User: Which surface of the target does this minibinder cover? The target is proteic killer suppression protein, possibly just one domain of it.

Target: MIISITHKGLRQFWENDDPSLLPTAYIEKIRRILYLLNHQSPLRELQLLRRYRLHRLTGNLEDYWSLHITPNYRIIFRIVDDDVHLVNFLDYHNKKSKL

Starting binder: MLDDELLSFVKKFANSPEGFKEYEDEIFDAIFKGLASKDLAVMTAAYFLVIVVEEQAKDDPRIKKFARRLIRENRSKNPSVISLFKEVKEALDQ

Structure prediction before any mutation:
């Protein structure tokens, strides 16, 4: 289950169905990812779906997992058992490297 | 975790032409019942299964035909479901 969301735009979308701080073209993709993260066994289930390129991050973010939305958009999170924490939305349009 | 029964259907698709033909209508009905469900867990399981069907379709023409049947037969007005099948169609057309 989703326990905490650090990104303001994701949090207001998840809690209040307010997508105004998220990219309009990707709202339904983001909604499906949030549903999958809130499901019973999110890590095991998401690992079966190649499109999301689920992988562990390294360095400063080594306790995080990353999900691919687009080349420039990621959702990252921590997980303990089946509880999903610190869900964040990353935008790399102006960054040199991507997660 | 998705129901082991649903995952078993996906594996039967991949491993048995006769098994797939035998279960196609059951899986079709389960997907659309799940996509229409008010139970979030059931609806999420249906989303998962549609994505698995899309990904398996790249390797199996029978699953590709089934994926196109799902797109053709969709009657949902739910924007999330419409968006999902648009993504599936785009993936199949590549």

Model: It covers a largely helical patch. The target's Tyr35, Leu36, Leu48 and Leu49 offer nonpolar surface, flanked by charged residues including Glu28, Arg32, Arg50 and Arg51. The binder's third helix crosses the middle, with its first and fifth helices at the sides. All structures and binding changes here are computed, not measured.

User: Tell me plainly whether the binder mutation Phe48 to Leu helps or harms binding.

Model: It helps, as predicted, and this mutant becomes the running best. The phenylalanine lies against the target's Leu36, Glu45, Leu48 and Leu49, and leucine keeps all but Leu48. The smaller side chain may let the first helix settle closer: binder Asp3 now hydrogen-bonds to target Gln40, while binder Leu7 and Ala14 meet target His39 and Leu48, respectively.

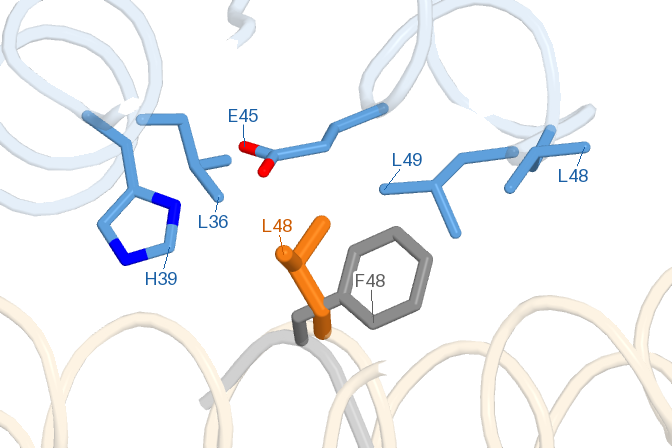
Binder Phe48 to Leu, old side chain gray and new orange, with target Leu36, His39, Glu45, Leu48 and Leu49 in blue. Each close-up shows one of several predicted models, with close polar atoms joined by dashes; the text goes by what most predictions agree on, which may be fewer bonds.

User: Is combining Leu7 to Val, Leu48 to Ile, Leu84 to Glu and Glu87 to Gly bad news?

Model: Yes, very bad news for predicted binding, with no reliable pose. Glycine cannot form Glu87's salt bridges to target Arg32 and Arg51, and the three leucines all pack against the target. No single mutation can be blamed.

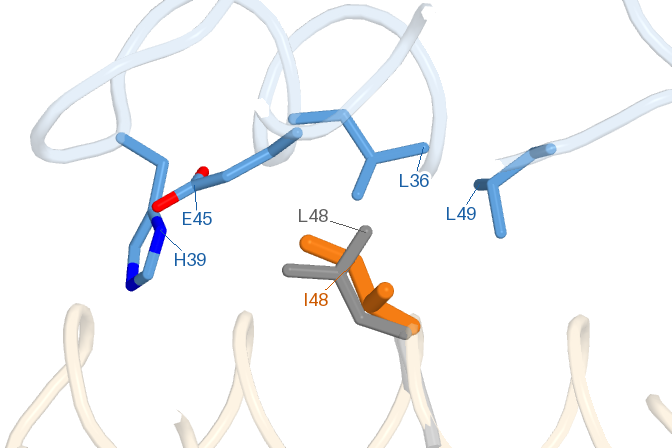
Binder Leu48 to Ile, overlaid on the earlier pose, with target Leu36, His39, Glu45 and Leu49.

User: What's the likely effect of Lys11 to Glu?

Model: Likely no real change. The lysine only grazes target Leu48. Glutamate gains a salt bridge to target Arg44, but binder Ile51 loses touch with target Tyr52. An exposed charge pair may add little, since water competes for both partners.

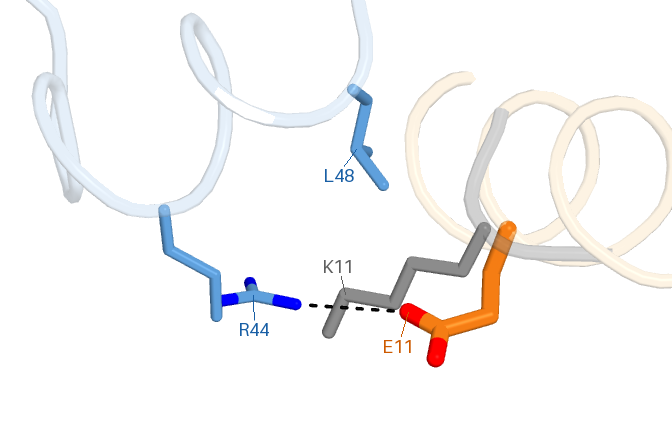
Binder Lys11 to Glu, with target Arg44 and Leu48.

User: Assess whether Lys11 to Ile damages binding.

Model: It doesn't; predicted binding is stable. Isoleucine makes no lasting contact, and binder Ile51 again leaves target Tyr52. The lysine's glancing touch seems dispensable.

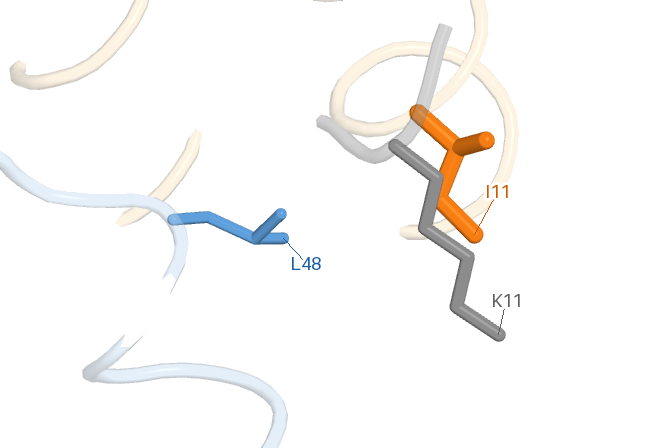
Binder Lys11 to Ile, with target Leu48.

User: Does Leu84 to Gly give better affinity than the running best has?

Model: No, far poorer predicted affinity, and no dependable pose. Leu84 rests on target Arg32, whose long stem offers nonpolar surface. Glycine removes that packing and may also loosen the fifth helix.

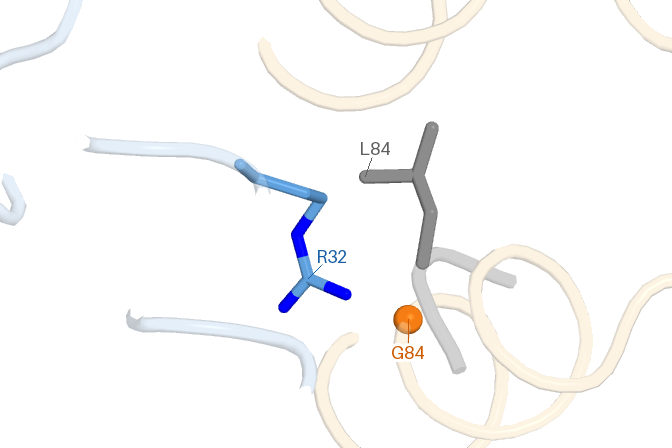
Binder Leu84 to Gly, with target Arg32.

User: If Leu2, Leu40, Thr44 and Ile51 were all changed to Asp, would binding suffer?

Model: Yes, predicted binding would suffer badly, leaving the pose uncertain. Leu2 has no steady contact, but Leu40 meets target Tyr35, Thr44 meets Tyr35, Leu36 and His39, and Ile51 meets Leu49, Arg51 and Tyr52. Burying charge at any of these sites could be costly.

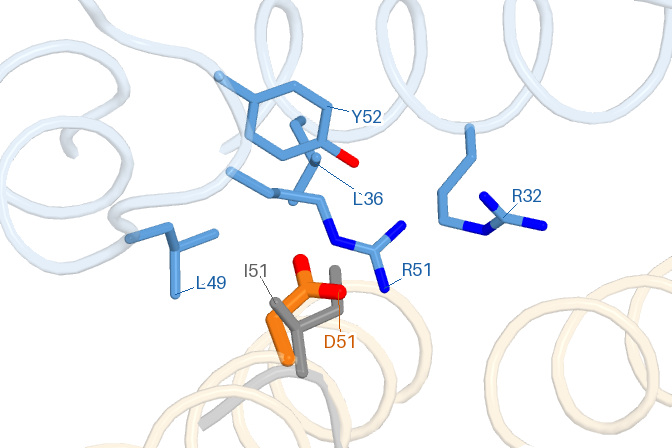
Binder Ile51 to Asp, overlaid on the earlier pose, with target Arg32, Leu36, Leu49, Arg51 and Tyr52.

User: Do Asp3 to Lys, Thr44 to Asp, Ile51 to Asp and Lys65 to Ala together help or harm?

Model: They harm predicted binding greatly, and no convincing pose emerges. Asp3's hydrogen bond to target Gln40 is at stake, while Lys65 has no regular partner. The two aspartates shared with the previous mutant are suspects, though neither is isolated.

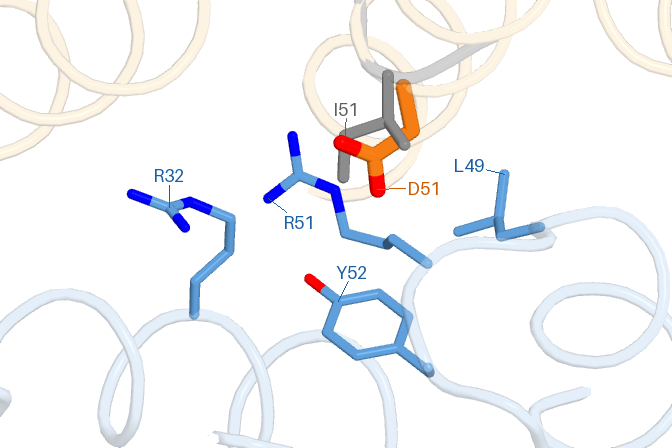
Binder Ile51 to Asp, overlaid on the earlier pose, with target Arg32, Leu49, Arg51 and Tyr52.

User: Is Lys11 to Leu bad news?

Model: No, it is predicted to be neither good nor bad. Leucine brushes target Leu48 just as lysine does. With charged and nonpolar residues faring alike, this position looks peripheral.

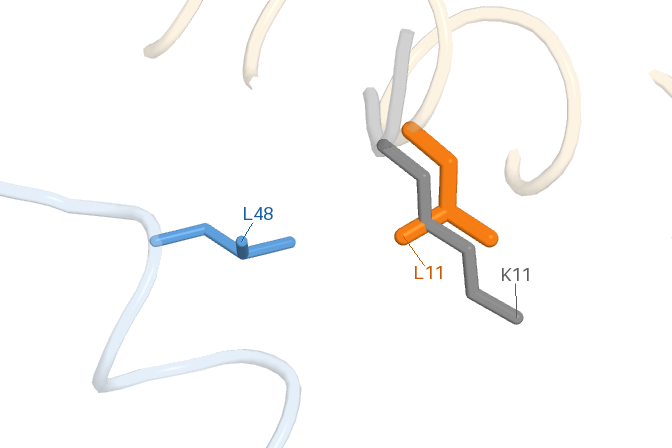
Binder Lys11 to Leu, with target Leu48.

User: What's the likely effect of Glu55 to Gly?

Model: Likely a large loss in binding, without a trustworthy pose. Glu55 packs against target Leu49 and Arg50, forms a salt bridge with Arg50, and hydrogen-bonds to the backbone of Arg50 and Arg51. Glycine has no side chain for these jobs and may weaken the helix.

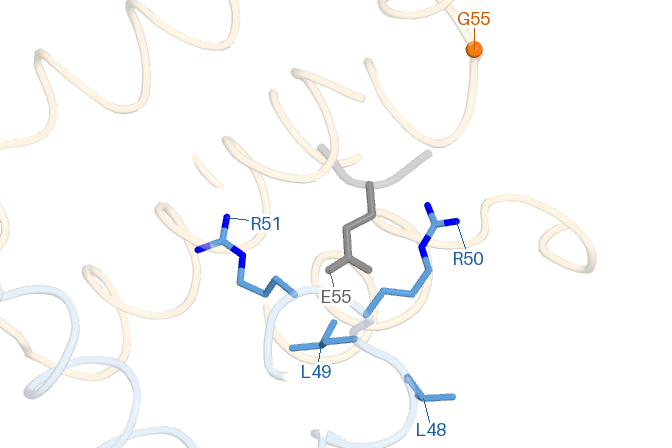
Binder Glu55 to Gly, overlaid on the earlier pose, with target Leu48, Leu49, Arg50 and Arg51.

User: Assess whether Tyr47 to Asn, Glu55 to His, Ser80 to Asn and Ser83 to Ala damage binding.

Model: They do; predicted binding suffers severely, and the binder finds no clear placement. Tyr47's ring covers target Arg32 and Tyr35, and both serines contact target Glu28. Losing the ring could matter, as could histidine failing to reproduce Glu55's backbone bonds, but the effects cannot be separated.

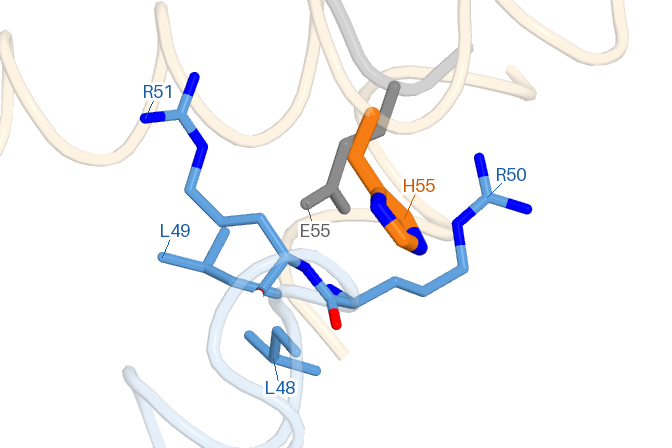
Binder Glu55 to His, overlaid on the earlier pose, with target Leu48, Leu49, Arg50 and Arg51.

User: Does Leu84 to Asn improve affinity over the running best?

Model: No, predicted affinity is much poorer, again with no settled pose. Like glycine, short, polar asparagine probably cannot replace leucine's packing on target Arg32, and it too is poor at supporting a helix.

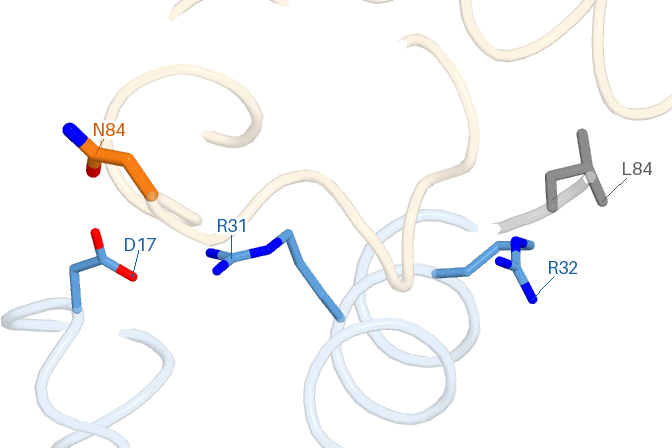
Binder Leu84 to Asn, overlaid on the earlier pose, with target Asp17, Arg31 and Arg32.

User: If Asp3 to Glu, Val10 to Ala, Met43 to Leu and Glu55 to Gln were made, would binding suffer?

Model: No, predicted binding would actually improve, making this the running best, with all four carried forward. The longer Glu3 hydrogen-bonds to target His39 as well as Gln40. Position 10 still skims target Leu48, and Leu43 touches Tyr35 less than methionine does. Gln55 gives up the salt bridge but bonds to the backbone of target Leu48 and Arg50. Binder Pro79 and Ser80 also gain contacts with target Glu28. The credit belongs to the set.

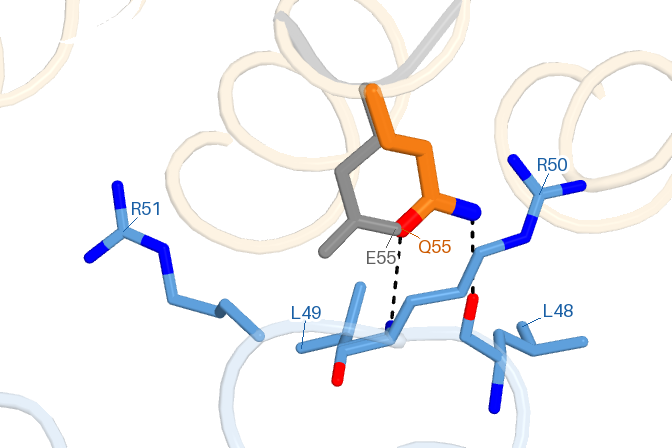
Binder Glu55 to Gln, with target Leu48, Leu49, Arg50 and Arg51.

User: Tell me plainly whether Ala41 to Asp, Glu54 to Arg, Gln55 to Ile and Glu87 to Val help or harm.

Model: They harm predicted binding heavily, with no credible pose. Ala41's backbone bonds to target His39, where aspartate may fit poorly. Both glutamates pair with target Arg51, and Arg54 would offer it a like charge instead. Isoleucine also lacks Gln55's hydrogen-bonding tip. Any of these could contribute.

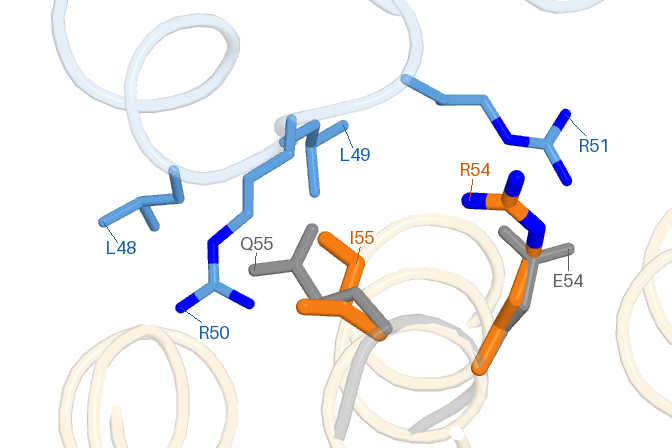
Binder Gln55 to Ile and Glu54 to Arg, overlaid on the earlier pose, with target Leu48, Leu49, Arg50 and Arg51.

User: Are Tyr47 to Phe, Ile51 to Asp, Gln55 to Glu and Ser80 to Ala bad news?

Model: No, neither good nor bad in the predictions. Phe47 keeps the ring against target Arg32 and Tyr35. Asp51 loses target Tyr52, but it and Glu55 form salt bridges with Arg51, while binder Glu87 switches from Arg51 to Lys29. Ala80 keeps a backbone bond to target Arg32 but not Glu28. Since Asp51 is tolerated here, Thr44 to Asp becomes the stronger suspect in the earlier aspartate mutants.

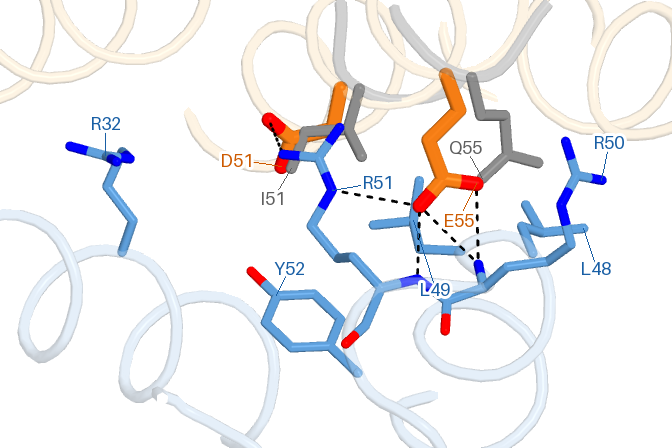
Binder Gln55 to Glu and Ile51 to Asp, with target Arg32, Leu48, Leu49, Arg50, Arg51 and Tyr52.

User: What's the likely effect of Ser83 to His?

Model: Likely little change. Histidine rests against target Glu28 as serine does, although binder Pro79 loses its contact there. This edge seems to have room for a larger residue.

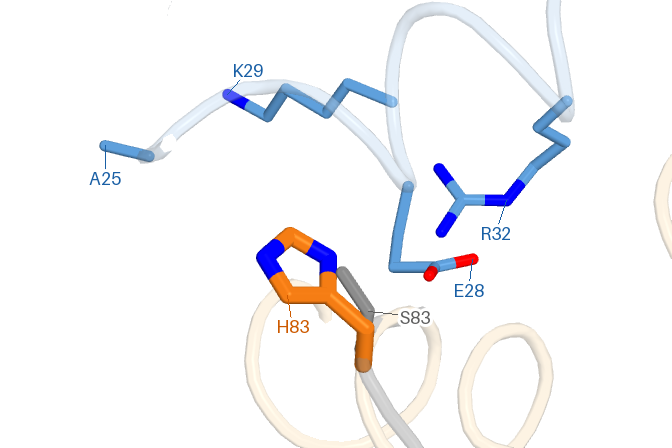
Binder Ser83 to His, with target Ala25, Glu28, Lys29 and Arg32.

User: Assess whether Glu3 to Val, Ala41 to Gly, Ile51 to Val and Gln56 to Arg damage binding.

Model: They don't; predicted binding holds steady. Val3 loses the hydrogen bonds to target His39 and Gln40, while Gly41 keeps the backbone bond to His39. Val51 retains target Leu49 and Arg51 but not Tyr52, and Arg56 brings a like charge near Arg50, which glutamine only grazes. Binder Leu7 gains target Glu45, and Ser80 loses its backbone bond to Glu28. The contacts don't clearly explain why this costs so little.

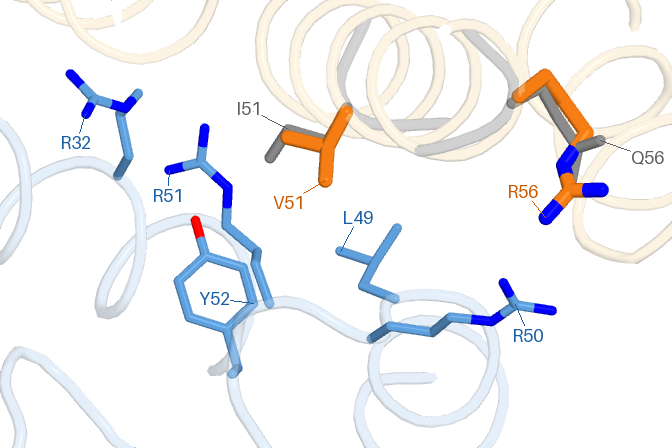
Binder Ile51 to Val and Gln56 to Arg, with target Arg32, Leu49, Arg50, Arg51 and Tyr52.

User: Does Ser83 to Pro give better affinity than the running best has?

Model: No, far poorer predicted affinity. Proline still touches target Glu28, but binder Pro79 loses its packing there, Ser80 its backbone bond, and Glu54 its salt bridge to target Arg51. Since histidine is tolerated, the likely cause is proline distorting the fifth helix.

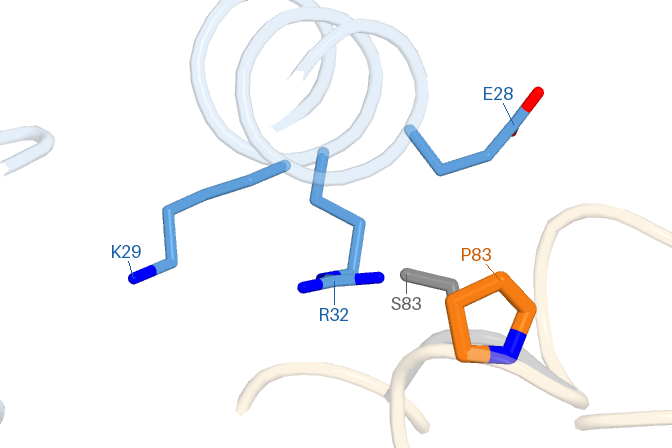
Binder Ser83 to Pro, with target Glu28, Lys29 and Arg32.

User: Which design is best overall, and what does this target want?

Model: The best carries Phe48 to Leu, Asp3 to Glu, Val10 to Ala, Met43 to Leu and Glu55 to Gln. It is predicted to bind far better than the start, with a confidently modelled interface.

Final binder: MLEDELLSFAKKFANSPEGFKEYEDEIFDAIFKGLASKDLAVLTAAYLLVIVVEQQAKDDPRIKKFARRLIRENRSKNPSVISLFKEVKEALDQ

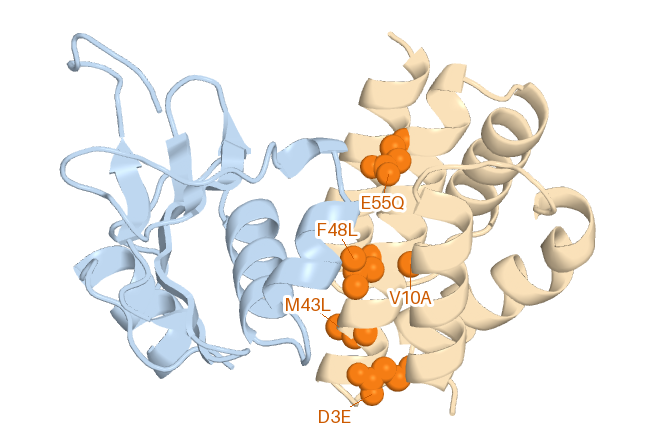
The whole final complex, target pale blue and binder pale orange, with side chains that differ from the start as orange spheres.

The predictions favor leucine over phenylalanine at binder position 48, beside target Glu45 and Leu49, and leucine at 84 against target Arg32. At 55 they favor glutamine or glutamate, able to reach the target backbone around Arg50. Evidence from combined mutations also suggests keeping an aromatic ring at 47 over target Arg32 and Tyr35, uncharged Thr44 against Tyr35, Leu36 and His39, and glutamates at 54 and 87 facing the target's arginines.

Binder position 11 is permissive, and 3 and 51 accept some variation in combination. The changes to avoid are glycine at 55, glycine or asparagine at 84, proline at 83 and, less certainly, aspartate at 44.